Designing a Minibinder for a MarR-Family Regulator

How can a small helical protein grip a surface dominated by lysine, arginine and glutamine, with little plainly hydrophobic area? That is the problem posed by this site on a MarR-family DNA-binding transcriptional regulator from Chitinophagaceae. All structures and outcomes here are computed rather than measured, with changes in binding judged by how a structure prediction model scores each variant's interface.

Target sequence, possibly one domain of the protein: MNFYQDLGFLVFGSRLKRLGNTFINDVNRIYKNHKIQFDASWFPVFYILSQKDEVSIKEISNNLKVSHSAISQLASSLQQKGFIKSVISKADARHKNIMLTAKGRKLLEKIKPVWFALEKAMNELAEESGSSSKKILKALTGIETSLSEKDFFDRIESHL

Starting binder: SMSLPERVDELNPLLEELHEALDKAKDAGDKAAEARISQIITETLAVQDEVLPMVIEEAEAAQQ

The binder meets the target with two helices. Each trial modifies the reference, the best design so far, beginning with the starting binder. Residues belong to the binder unless marked as the target's.

1. What happens when Leu52 goes to Ile and Ile56 to Asp, both in helix 2? Result: The pair is predicted to weaken binding. Ile52 keeps leucine's contacts with target Ile88 and Lys96, but Asp56 loses the packing against target Arg94. The binder shifts, breaking Glu16's salt bridge to target Lys85. An opposite charge apparently does not guarantee pairing with arginine.

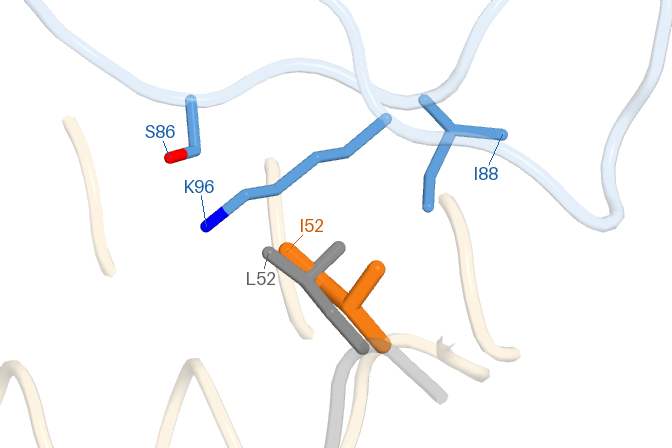
Leu52 to Ile beside target Ser86, Ile88 and Lys96, with the old side chain gray, the new one orange and target residues blue. The close-ups each come from a single predicted structure, whose polar contacts are dashed; a bond that most other predictions lack is treated as absent in the text.

2. How do His19 to Ile and Asp23 to Gly fare in helix 1? Result: They are far inferior by the score, and the binder cannot be placed reliably. Isoleucine cannot reproduce histidine's hydrogen bonds to the backbone of target Gln80 and Gly82, and glycine cannot form aspartate's salt bridge to target Lys103. Either loss could be responsible.

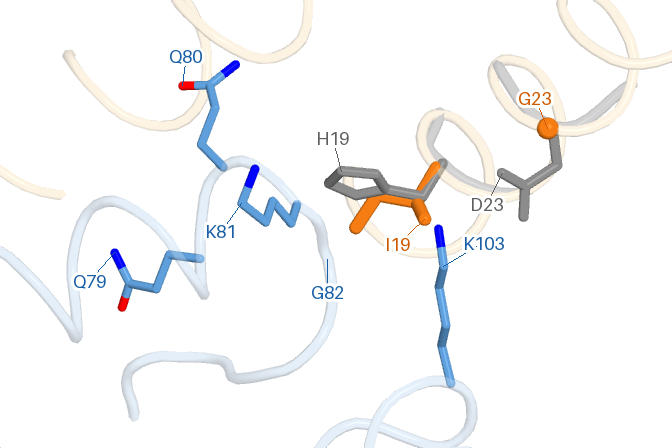
His19 to Ile and Asp23 to Gly, overlaid on the reference pose near target Gln80, Gly82 and Lys103.

3. What about Asp23 to His, with Gln48 to Ser in helix 2? Result: Predicted binding diminishes sharply, leaving the pose uncertain. The negative charge facing target Lys103 is again removed. Gln48 only grazes target Gln79 and Ser86, though shortening it may also contribute.

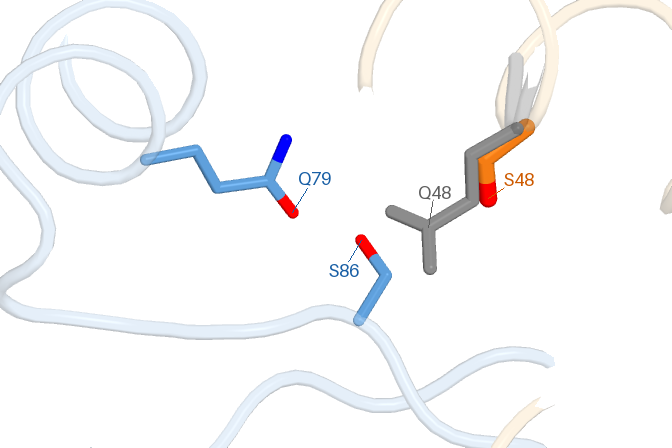
Gln48 to Ser, overlaid on the reference pose near target Gln79 and Ser86.

4. What do Leu52 to Phe and Glu60 to Asp do in helix 2? Result: Predicted binding is essentially unchanged, and the reference stays. The ring adds target Ser86 and Val87 to leucine's contacts, while Asp60 rests against target Arg94 as glutamate does. Broader contact brings no net gain in this pairing.

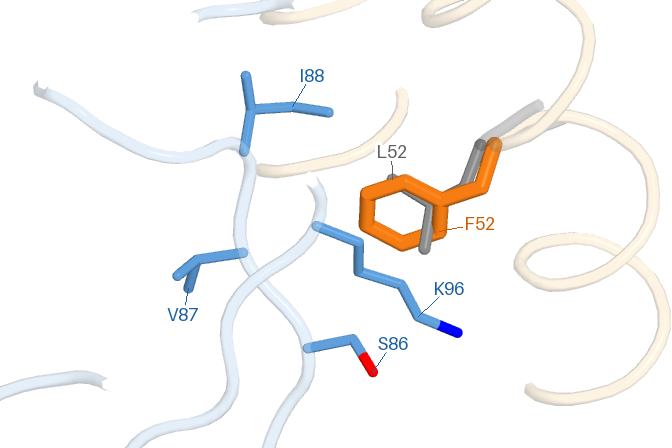
Leu52 to Phe beside target Ser86, Val87, Ile88 and Lys96.

5. How does the design respond to Ala46 to Pro and Ile56 to His? Result: Binding is predicted to weaken greatly, and no dependable pose emerges. Ala46 has no lasting target contact, but proline may disrupt helix 2. Histidine also replaces the aliphatic group lying against target Arg94.

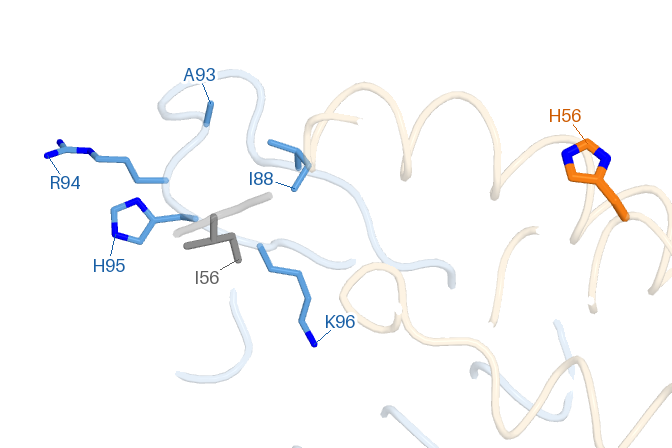
Ile56 to His, overlaid on the reference pose near target Arg94 and His95.

6. What follows from Thr42 to Asp and Ile56 to Glu in helix 2? Result: The variant is inferior by the score, with an uncertain placement. In the reference, Thr42 hydrogen-bonds to target Gln80 and Ile56 lies against target Arg94. Carboxylates, which are costly to strip of water, may suit those roles poorly.

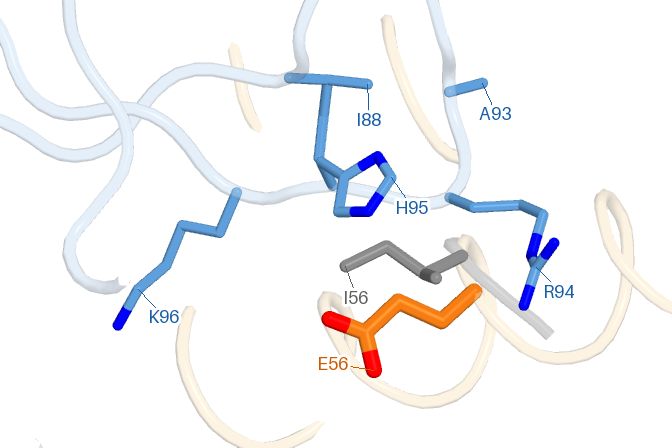
Ile56 to Glu near target Ala93, Arg94 and His95.

7. What about Lys24 to Glu in helix 1, with Ile56 to Lys? Result: These substitutions are predicted to diminish binding, and the pose is unresolved. Lys24 makes no persistent target contact, so suspicion falls on exchanging nonpolar packing for a positive charge beside target Arg94.

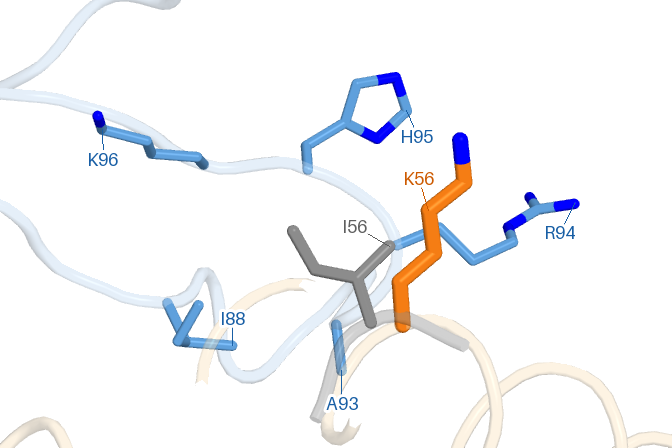
Ile56 to Lys near target Arg94, His95 and Lys96.

8. How do Asn12 to Gln in helix 1 and Gln48 to Thr perform? Result: They are much inferior by the score and give no trustworthy pose. Asn12 lies against target Lys85 and hydrogen-bonds to the backbone of target Ser86, so a longer amide may miss that geometry. Threonine also shortens the reach of position 48.

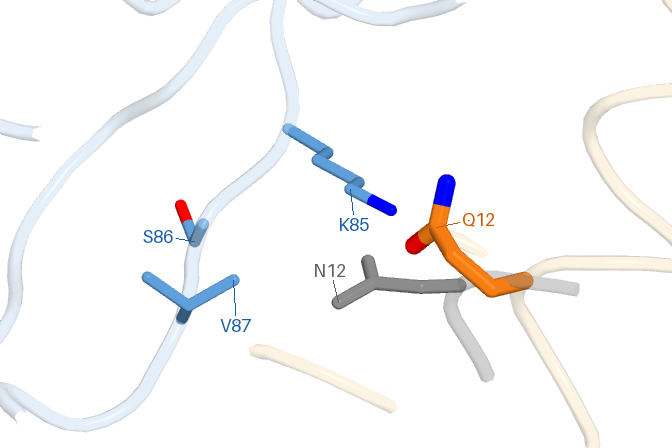
Asn12 to Gln beside target Lys85, Ser86 and Val87.

9. What comes of Leu52 to Gln and Ala59 to Trp in helix 2? Result: Predicted binding holds about level, and neither substitution is kept. Gln52 gives up leucine's packing, while Trp59 extends alanine's contacts to span target Ala91 through Arg94. Pro5 and Asp9 gain contact with target Ile88 as Glu60 and Gln63 leave target Arg94. Gains and losses may cancel.

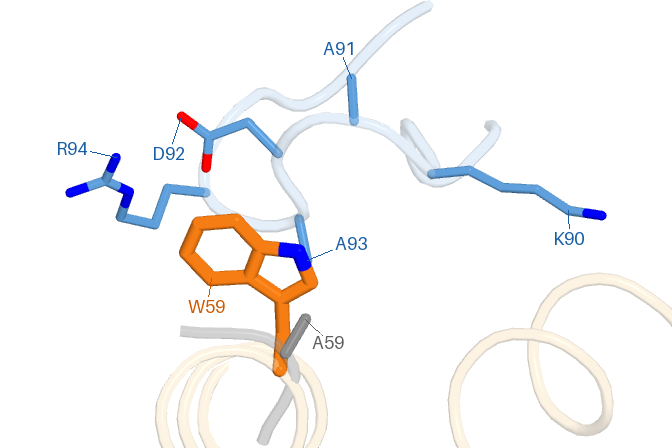
Ala59 to Trp beside target Lys90 through Arg94.

10. What is the effect of Ile56 to Met and Ala59 to Ile? Result: Binding is predicted to weaken. Met56 keeps target Arg94 and adds target His95, but positions 59 and 63 lose that arginine, and His19 loses its hydrogen bond to target Gly82. A β-branched side chain at 59 may fit the target's loop awkwardly.

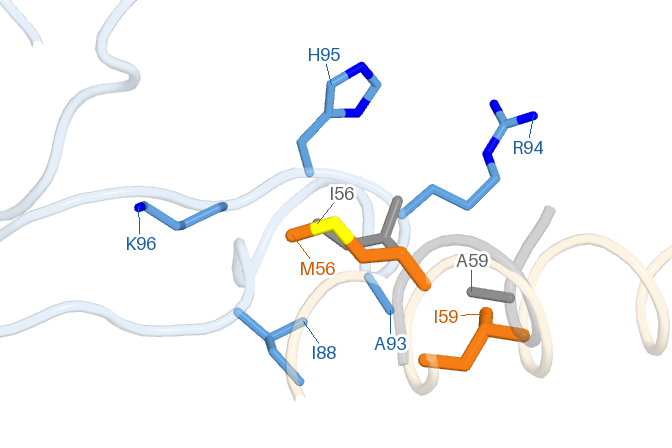
Ile56 to Met and Ala59 to Ile near target Ala93, Arg94 and His95.

11. What happens with Asn12 to Glu and, near the C-terminus, Gln63 to Ala? Result: Predicted binding diminishes, and the placement becomes doubtful. Unlike asparagine, charged glutamate cannot donate a side-chain hydrogen bond to the backbone of target Ser86. Alanine probably lacks glutamine's reach to target Arg94.

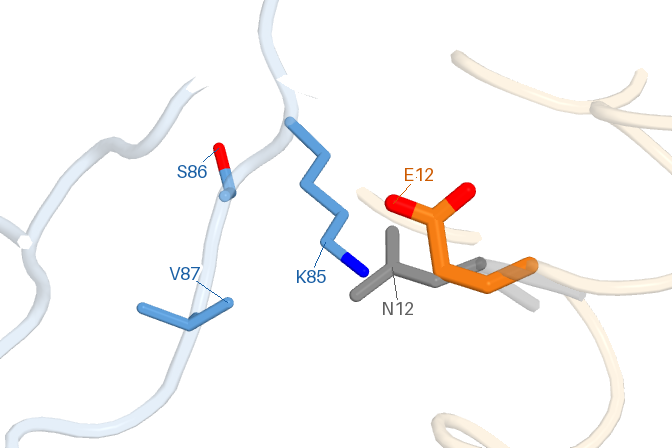
Asn12 to Glu beside target Lys85, Ser86 and Val87.

12. How do Leu45 to Ile and Leu52 to Phe fare in helix 2? Result: The pair is predicted to strengthen binding, and the variant becomes the reference. Ile45 retains leucine's packing against target Gln79 and Gln80, while Phe52 covers target Ser86, Val87, Ile88 and Lys96. The same ring brings no net gain in trial 4, so Ile45 may help here, or Asp60 may mask a benefit there.

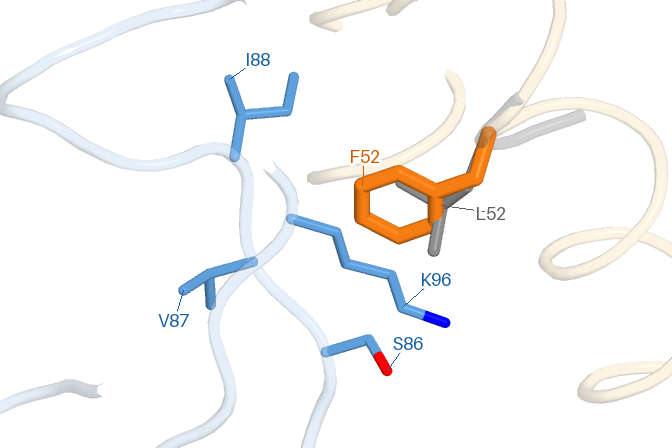
Leu52 to Phe with target Ser86 through Ile88 and Lys96.

13. What about Ile45 back to Leu, with Ala59 to Glu? Result: The variant is far inferior by the score. Position 45 keeps its partners, but Glu59 loses alanine's contacts with target Ala93 and Arg94. The binder shifts, separating Phe52 from target Val87 and Val55 from target Ile88. Glutamate seems poorly accommodated, although the reversion may share the blame.

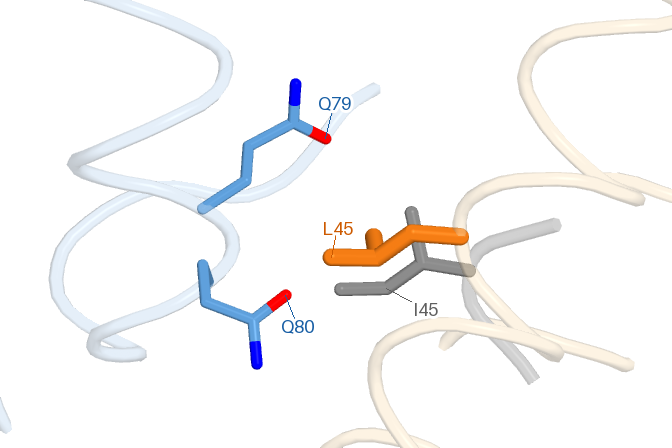
Ile45 to Leu beside target Gln79 and Gln80.

14. What do Pro13 to Glu and Lys26 to Glu do in helix 1? Result: They are predicted to boost binding greatly, and both join the reference. Neither position steadily touches the target before or after, so contacts do not explain the gain. Removing proline may stabilize the helix, and added negative charge may complement the basic site.

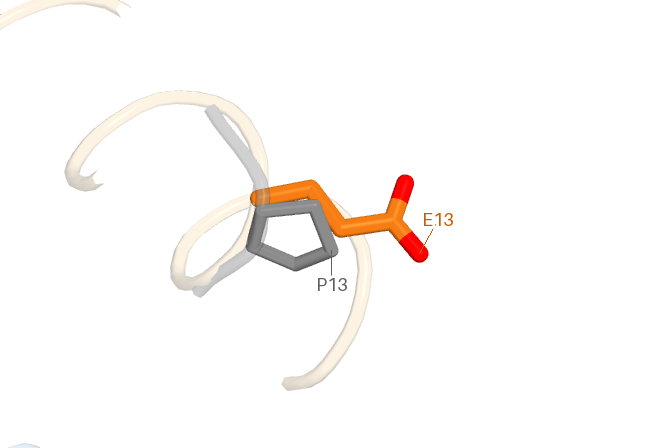
Pro13 to Glu, with no target residue near enough to show.

15. What follows from Asn12 to Tyr and Gln48 to His? Result: Binding is predicted to weaken sharply. Tyr12 preserves asparagine's contacts and gains a hydrogen bond to target Gln79. Gln48 bonds to that same residue in the current reference, whereas His48 only brushes it. The exchange may be unfavorable, but the contacts hardly explain so large a drop.

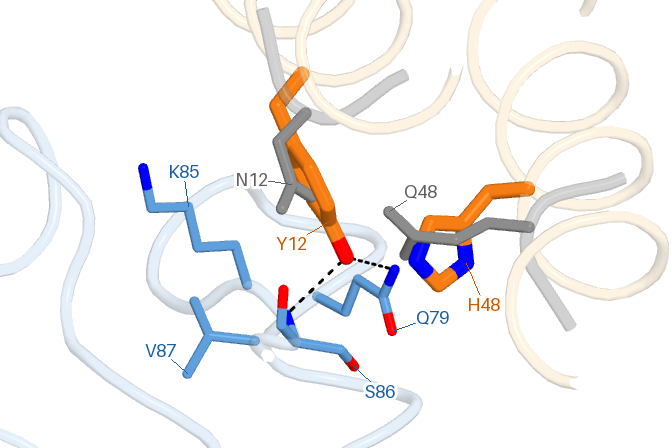
Asn12 to Tyr and Gln48 to His near target Gln79, Lys85 and Ser86.

16. How do Phe52 to Gln and Ala59 to Ile perform? Result: They are markedly inferior by the score. Of the ring's partners, Gln52 retains only target Ile88. Ile59 loses target Ala93 and Arg94, and Gln63 also leaves that arginine. Reduced packing on both strand and loop is a plausible cause.

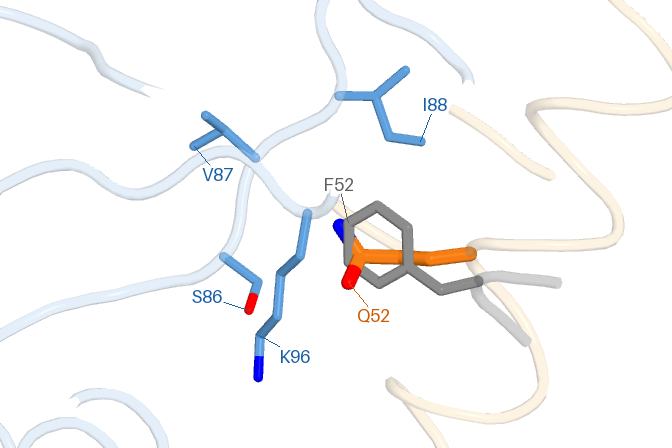
Phe52 to Gln beside target Ser86, Val87, Ile88 and Lys96.

The best design comes from trial 14 and is far superior to the start by the score, with a confidently predicted interface. It carries Pro13 to Glu, Lys26 to Glu, Leu45 to Ile and Leu52 to Phe.

Final binder: SMSLPERVDELNELLEELHEALDKAEDAGDKAAEARISQIITETIAVQDEVFPMVIEEAEAAQQ

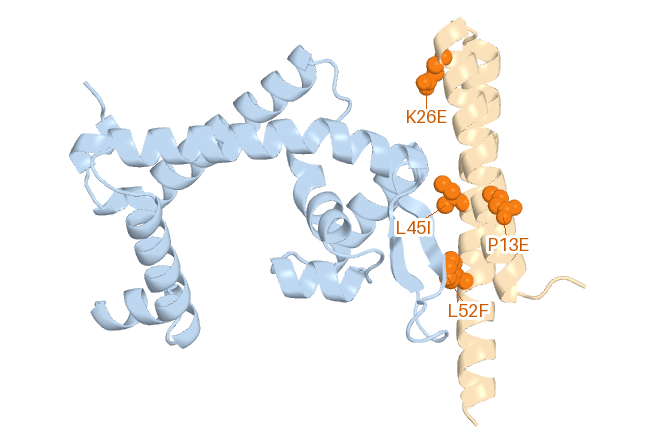
The final complex, with the target pale blue, the binder pale orange and side chains that differ from the start as orange spheres.

What does this target want? The predictions favor well-placed polar groups: Asn12 and His19 for the target's backbone, Asp23 for target Lys103, and Thr42 and Gln48 for target Gln80 and Gln79. For packing, they favor Ile45 against those glutamines, aromatic Phe52 across the target's strands, Val55 on target Ile88, and aliphatic Ile56 and small Ala59 against the loop bearing target Arg94. Away from the interface, they favor Glu13 and Glu26 together.

The predictions disfavor variants that replace Asn12, His19, Asp23 or Gln48, put charged or polar groups at 56, place Ile or Glu at 59, or introduce proline at 46. Because every trial changes two residues, these single-position preferences remain inferences.